# Tuning a nanobody against the edge of a bacterial Ig-like domain

An exposed β-strand poses a mixed chemical problem. Its backbone offers hydrogen bonds to a partner lying alongside it, while its side chains point alternately to opposite faces, which can differ sharply in character. The target here, a bacterial Ig-like domain-containing protein from Rhodobacterales, presents such a strand, with nonpolar groups on one face and a run of acidic residues at the end. All structures and binding outcomes described here come from computation rather than measurement.

Target sequence: MTLKIKQGETLSWSVEDDSGDISGTVIEAALLGNGFYQTLVITPIDLTVGTYEISATDTSGFPTGSLSCDIRYTAGGIVVATDTFYVEVLKGVTRT

Starting nanobody: EVQLVESGGGLVQAGGSLRLSCVASGITVSGREMAWYRQPPGNERDWVATITPRRTLYADSVKGRFTVSRDNAKNTLYLQMNSLEPEDTATYYCWDEEYDIWGQGTLVTVSS

This is the structural model for those sequences.
């Protein structure tokens, strides 16, 4: 899958994990590509049913093009990651 | 041959609900990465939601209102759309990651 944003737009999406209660899990996500690395903010919605939000509020400095993303989970010293997906950053245009 | 066929689109009032179906043939929907996209009139195709083996991901614009699910017995992917807004007006497409194939789309029109 590929999410699209223009530079400066808020990047945000929600996730439902089907394993149910993930309250004991450390959740991390990041963007990588085009000489750029940025960690994303994880905001719990209800970890007891596996829901949370992933976001970046300031994308004005993101390079244009495709950035790779995954989500990493750590529980009990075991680390697992999702398959890679993509965020496409489009050039912002002047207001007119 | 692998095909995806969307259905369930139509005219609905704001605040209403609609369920879209994506019937697959030539593949089994179980355990696959599949997604819903939408194309508003005169605009680019936007990501709506993705279902993977273990997770479902939602665009911020639809979170809490839309739910993706699958029925393996019917080989069908669903998009349940609640609290519909005029901004949800679009042609909705089902997509399969592995084969990079799209259905023909189903039109949803939300009136104010």

Residues are numbered sequentially along each chain, without an antibody numbering scheme. The binder's CDR2 pairs with the target through backbone hydrogen bonds: binder Arg54, Thr56 and Tyr58 meet target Asp18, Glu16 and Ser14, respectively. Each variant makes one replacement in the best design so far and is compared with that design.

## CDR2 along the target strand

The first variant changes binder Tyr58 to Trp. Besides its backbone bond to target Ser14, the tyrosine rests against target Glu16. Predicted binding is essentially unchanged, so Tyr58 stays. Tryptophan keeps the backbone bond but loses the Glu16 contact, which suggests that a different aromatic ring is tolerated.

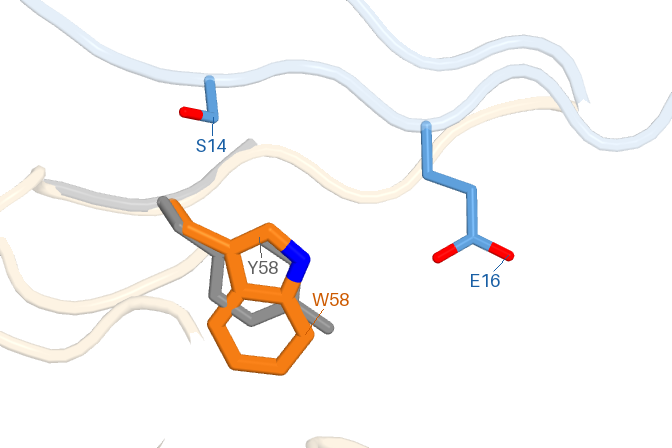
Tyr58 to Trp beside target Ser14 and Glu16, with the old side chain gray, the new one orange and target residues blue. The close-ups each come from a single predicted structure, whose polar contacts are dashed; the text counts only contacts that most of the models share.

Next comes binder Arg54 to Asn. The arginine holds target Asp18 through both a backbone hydrogen bond and a salt bridge. Predicted binding is much weaker, and the complex can no longer be modelled reliably. Asparagine is polar but short and neutral, so losing the charge pair is a likely cause.

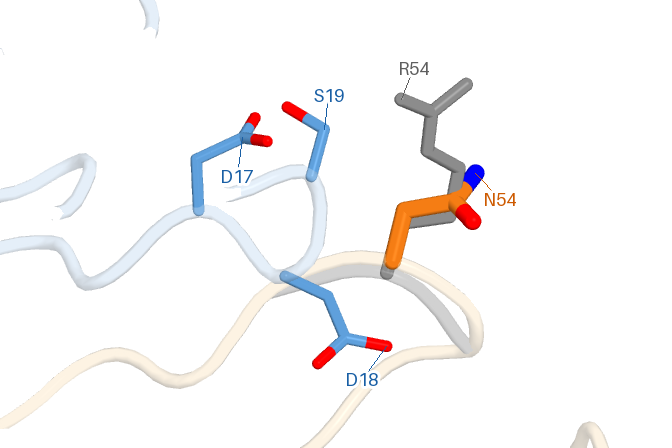
Arg54 to Asn near target Asp17, Asp18 and Ser19.

Binder Leu57 lies against a nonpolar patch formed by target Met1, Trp13 and Val15. Changing Leu57 to Val makes predicted binding far weaker, with no trustworthy placement of the binder. Valine is shorter and branches right next to the backbone, so it may not reach into the patch.

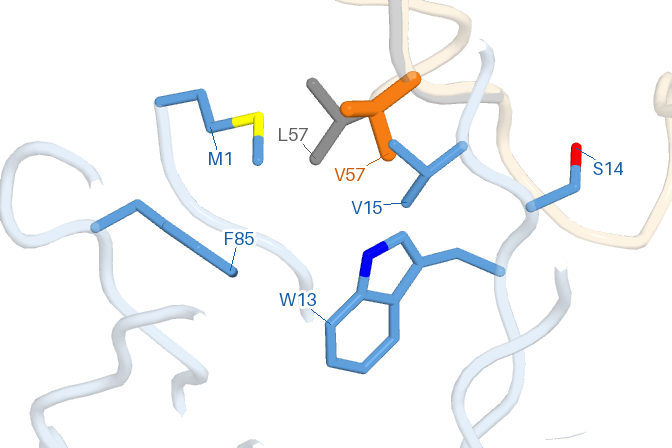
Leu57 to Val, laid onto the earlier design's pose, with target Met1, Trp13, Val15 and Phe85.

Tyr58 to Lys puts a positive charge where the binder's ring touches target Glu16. Predicted binding weakens sharply, and the binder's position becomes uncertain. A nearby acid apparently does not make lysine an adequate substitute for the ring.

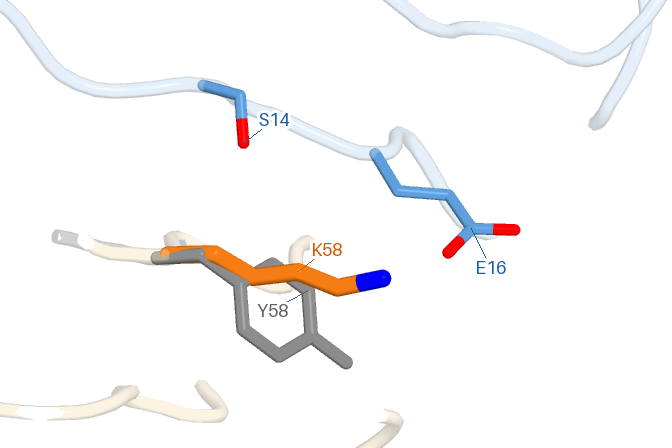
Tyr58 to Lys beside target Ser14 and Glu16.

Tyr58 to Met offers the same Ser14 and Glu16 neighborhood a flexible, uncharged chain. The result is much weaker predicted binding, again without a dependable structure. Since both a charged and a neutral chain fare poorly, the missing ring looks like the common factor.

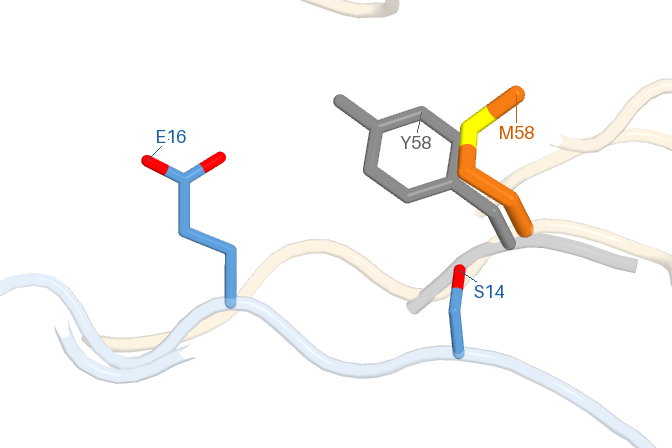
Tyr58 to Met beside target Ser14 and Glu16.

Binder Arg54 to Leu exchanges the salt-bridge partner of target Asp18 for a hydrocarbon. Predicted binding is far weaker, and no convincing complex emerges. Leucine cannot compensate a carboxylate for the water it displaces, which probably makes it a poor neighbor here.

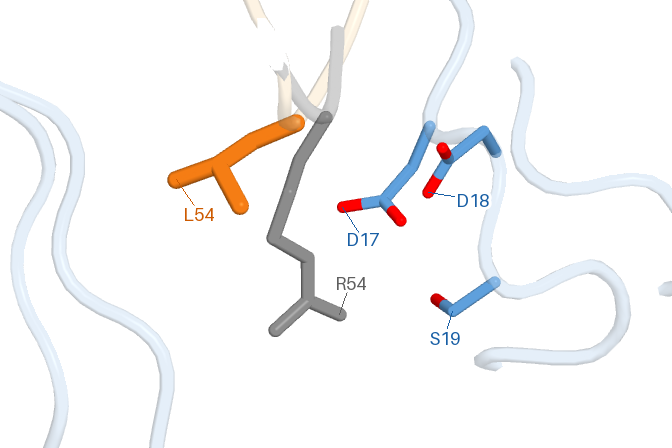
Arg54 to Leu, laid onto the earlier design's pose, near target Asp17, Asp18 and Ser19.

Arg54 to Ala trims the side chain that reaches Asp18 down to a methyl group. This too gives much weaker predicted binding and an unresolved arrangement. Alanine is unlikely to crowd anything, so the loss points to something arginine supplies.

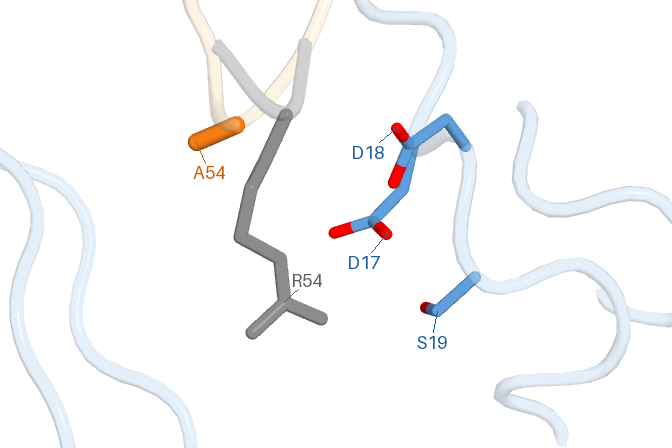
Arg54 to Ala, laid onto the earlier design's pose, near target Asp17, Asp18 and Ser19.

Binder Leu57 to Ile presents target Met1, Trp13 and Val15 with the same atoms in a different shape. Predicted binding becomes far weaker, with no reliable docking. Isoleucine shares valine's branch next to the backbone, suggesting that shape matters as well as hydrophobicity.

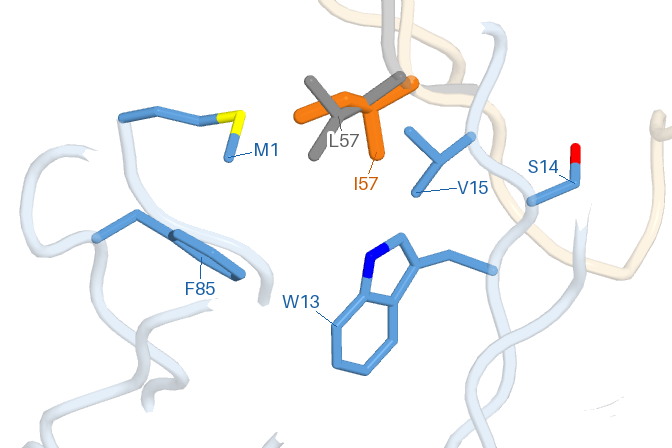
Leu57 to Ile among target Met1, Trp13, Val15 and Phe85.

With Tyr58 to Leu, a branched aliphatic group takes the place of the binder's ring against target Glu16. Much weaker predicted binding follows, and the model cannot settle on a complex. Nonpolar bulk alone seems unable to stand in for a flat aromatic surface.

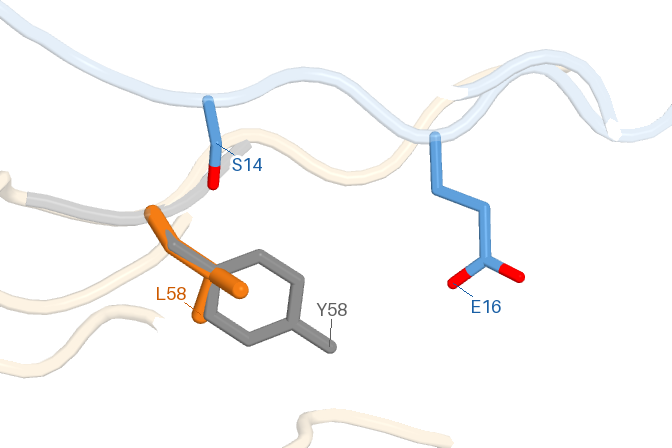
Tyr58 to Leu beside target Ser14 and Glu16.

Arg54 to Tyr replaces the binder's charged partner for target Asp18 with a large, neutral hydrogen-bond donor. Predicted binding is again far weaker, and the geometry is too uncertain to interpret. Small, polar, aliphatic and aromatic replacements all give up the positive charge, the simplest explanation for their shared outcome.

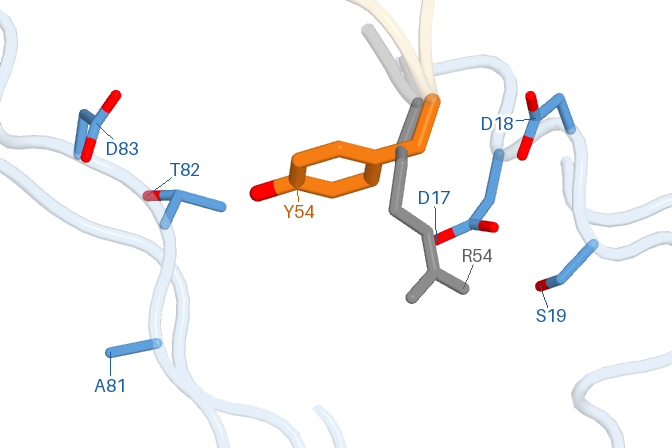
Arg54 to Tyr, laid onto the earlier design's pose, near target Asp17, Asp18, Ser19 and Thr82.

## Across from target Glu16

The next replacement is binder Thr56 to Lys. The threonine's only contact is its backbone hydrogen bond with target Glu16. Predicted binding is much stronger, and this becomes the best design so far. Lysine keeps the bond and lays its side chain against Glu16, while binder Tyr58 loses its own contact with that residue. No salt bridge appears in this model, so the gain plausibly comes from added contact and general attraction to an acidic stretch.

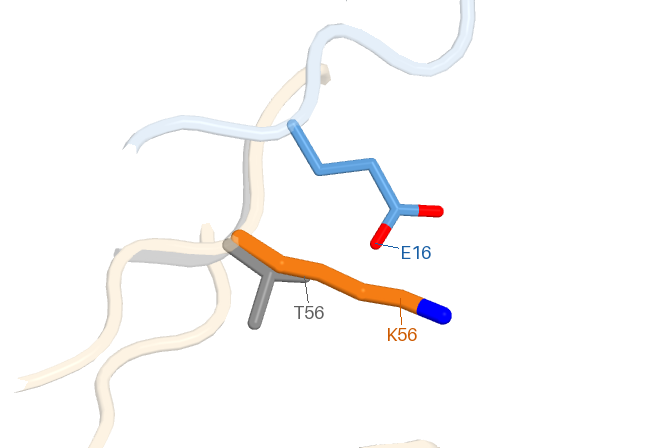
Thr56 to Lys beside target Glu16.

Binder Tyr58 to Leu returns, now with Lys56 present and the tyrosine making only its backbone bond to target Ser14. Predicted binding is once more far weaker, with no credible bound arrangement. The ring thus seems to matter even when it does not touch Glu16. The contacts do not explain why, and Tyr58 is kept.

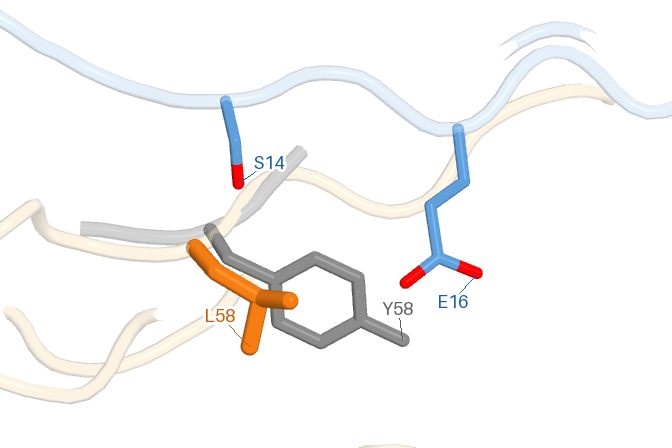
Tyr58 to Leu in the Lys56 design, beside target Ser14 and Glu16.

## The patch around target Trp13

Binder Leu57 to Asn brings a polar amide of similar shape to target Met1, Trp13 and Val15. The variant has much weaker predicted binding. Asparagine still touches Met1 and Trp13 and forms a hydrogen bond to Trp13, but it no longer reaches Val15. Elsewhere, binder Glu44 loses its salt bridge to target Lys4, and binder Trp95 parts from target Met1. One hydrogen bond apparently cannot repay poorer nonpolar packing and a disturbed interface.

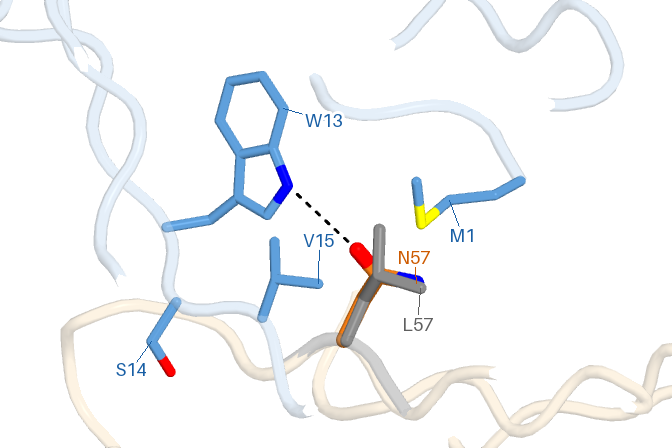
Leu57 to Asn among target Met1, Trp13 and Val15.

Leu57 to Met puts a longer, unbranched side chain against the same three target residues. Predicted binding is stronger, and Met57 is carried forward with Lys56. The contact partners are unchanged, so they alone do not account for the gain. Methionine's reach and flexibility may let it fit the patch more snugly.

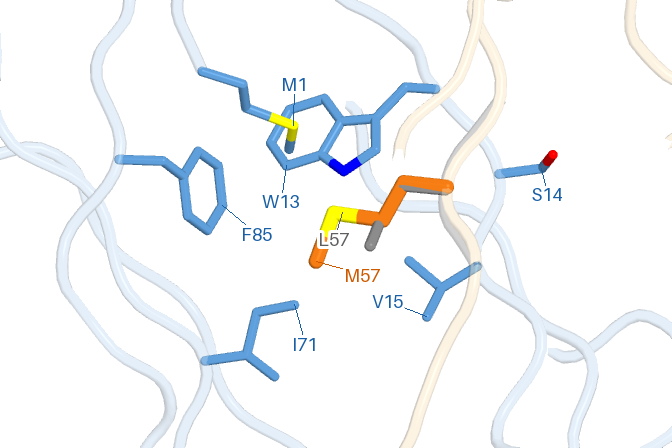
Leu57 to Met among target Met1, Trp13, Val15, Ile71 and Phe85.

Binder Met57 to Gln keeps roughly that length against target Met1, Trp13 and Val15 but makes the tip polar. Predicted binding is weaker, so methionine stays. Glutamine retains all three contacts and adds a hydrogen bond to Trp13. As with asparagine, the cost of stripping water from an amide in nonpolar surroundings probably outweighs the new bond.

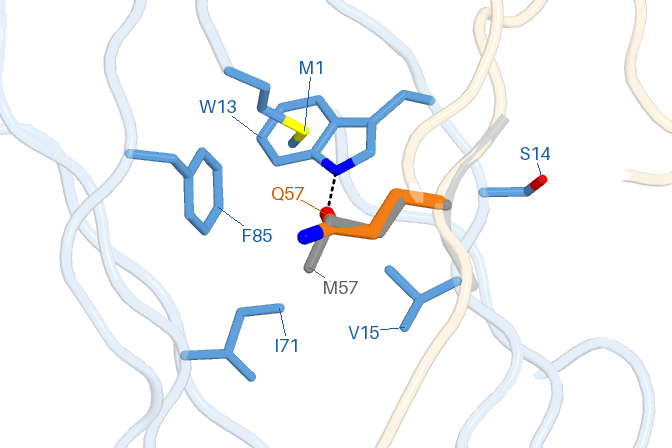
Met57 to Gln among target Met1, Trp13, Val15, Ile71 and Phe85.

## The CDR2 turn near target Asp17 and Asp18

Binder Pro53 to Glu alters a residue that only grazes target Asp18. Predicted binding stays about the same, and proline is retained. Glutamate makes equally little contact, so its negative charge is probably too peripheral to matter much.

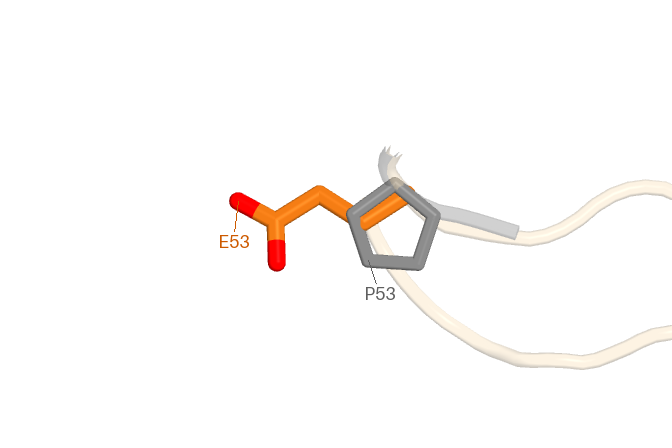
Pro53 to Glu, with no target residue near enough to be drawn.

Binder Arg55 to Ile changes a well-connected residue. The arginine contacts target Val15, Asp17, Tyr73 and Thr82, with a salt bridge to Asp17 and a hydrogen bond to Tyr73. Predicted binding is stronger, and Ile55 is kept. Isoleucine sits against just Val15 and Asp17, but its neighbors pick up contacts: binder Arg54 now touches target Tyr73, and binder Lys56 forms a salt bridge with target Asp18. A compact nonpolar group likely suits Val15 while leaving the flanking basic residues room to serve the acids.

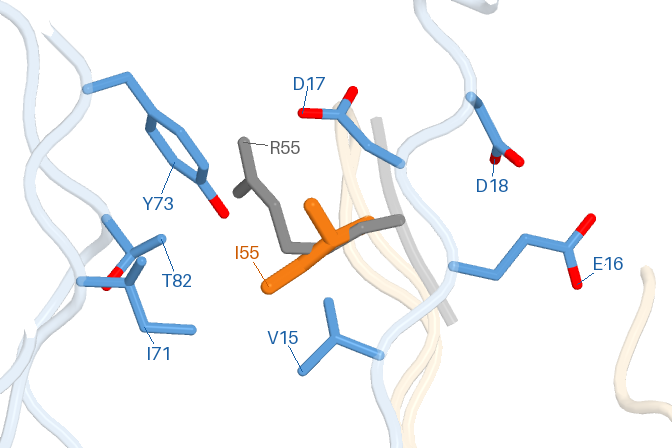
Arg55 to Ile among target Val15, Asp17, Asp18, Tyr73 and Thr82.

## The assembled interface

The best design overall combines Thr56 to Lys, Leu57 to Met and Arg55 to Ile. Its predicted binding is much stronger than the starting nanobody's, and its interface is modelled with confidence.

Final nanobody: EVQLVESGGGLVQAGGSLRLSCVASGITVSGREMAWYRQPPGNERDWVATITPRIKMYADSVKGRFTVSRDNAKNTLYLQMNSLEPEDTATYYCWDEEYDIWGQGTLVTVSS

In this model, binder Arg54 forms its salt bridge with target Asp17 while keeping its backbone bond to Asp18. Binder Met57 also reaches target Phe85.

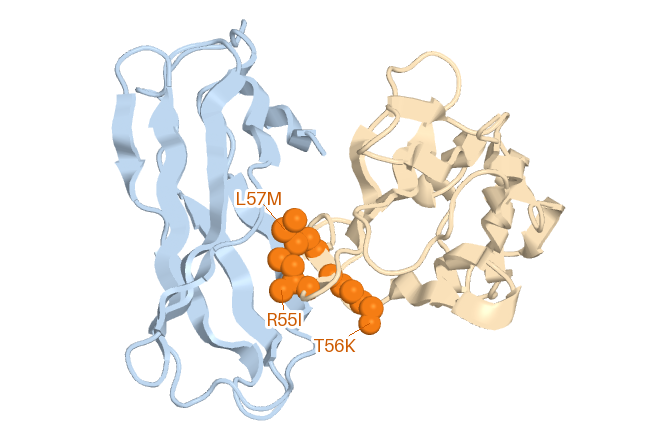
The final complex, with the target pale blue, the binder pale orange and the changed side chains as orange spheres.

## What this target wants from a binder

The predictions favor a CDR2 whose backbone pairs with target Ser14, Glu16 and Asp18, with each side chain matched to its surroundings. Arginine at binder position 54 and lysine at 56 complement the acidic run from Glu16 to Asp18. Isoleucine at 55 and a long, flexible methionine at 57 cover the nonpolar face around target Val15 and Trp13. Position 58 favors an aromatic ring, either tyrosine or tryptophan, while 53 tolerates glutamate as well as proline.

Outside this stretch, binder Trp47, Thr50 and Trp95 gather around target Met1, and binder Glu33 and Tyr37 hydrogen-bond to the target's N-terminal backbone. Binder Glu44 and Lys63 pair with target Lys4 and Glu53, respectively. These positions are never varied, so their individual importance is unknown.

The predictions disfavor neutral residues at 54, β-branched or amide side chains at 57, and nonaromatic residues at 58. They also caution against judging a residue by its bonds alone: modelled binding weakens with an added hydrogen bond at 57 and strengthens when position 55 gives up a salt bridge that its neighbor can take over.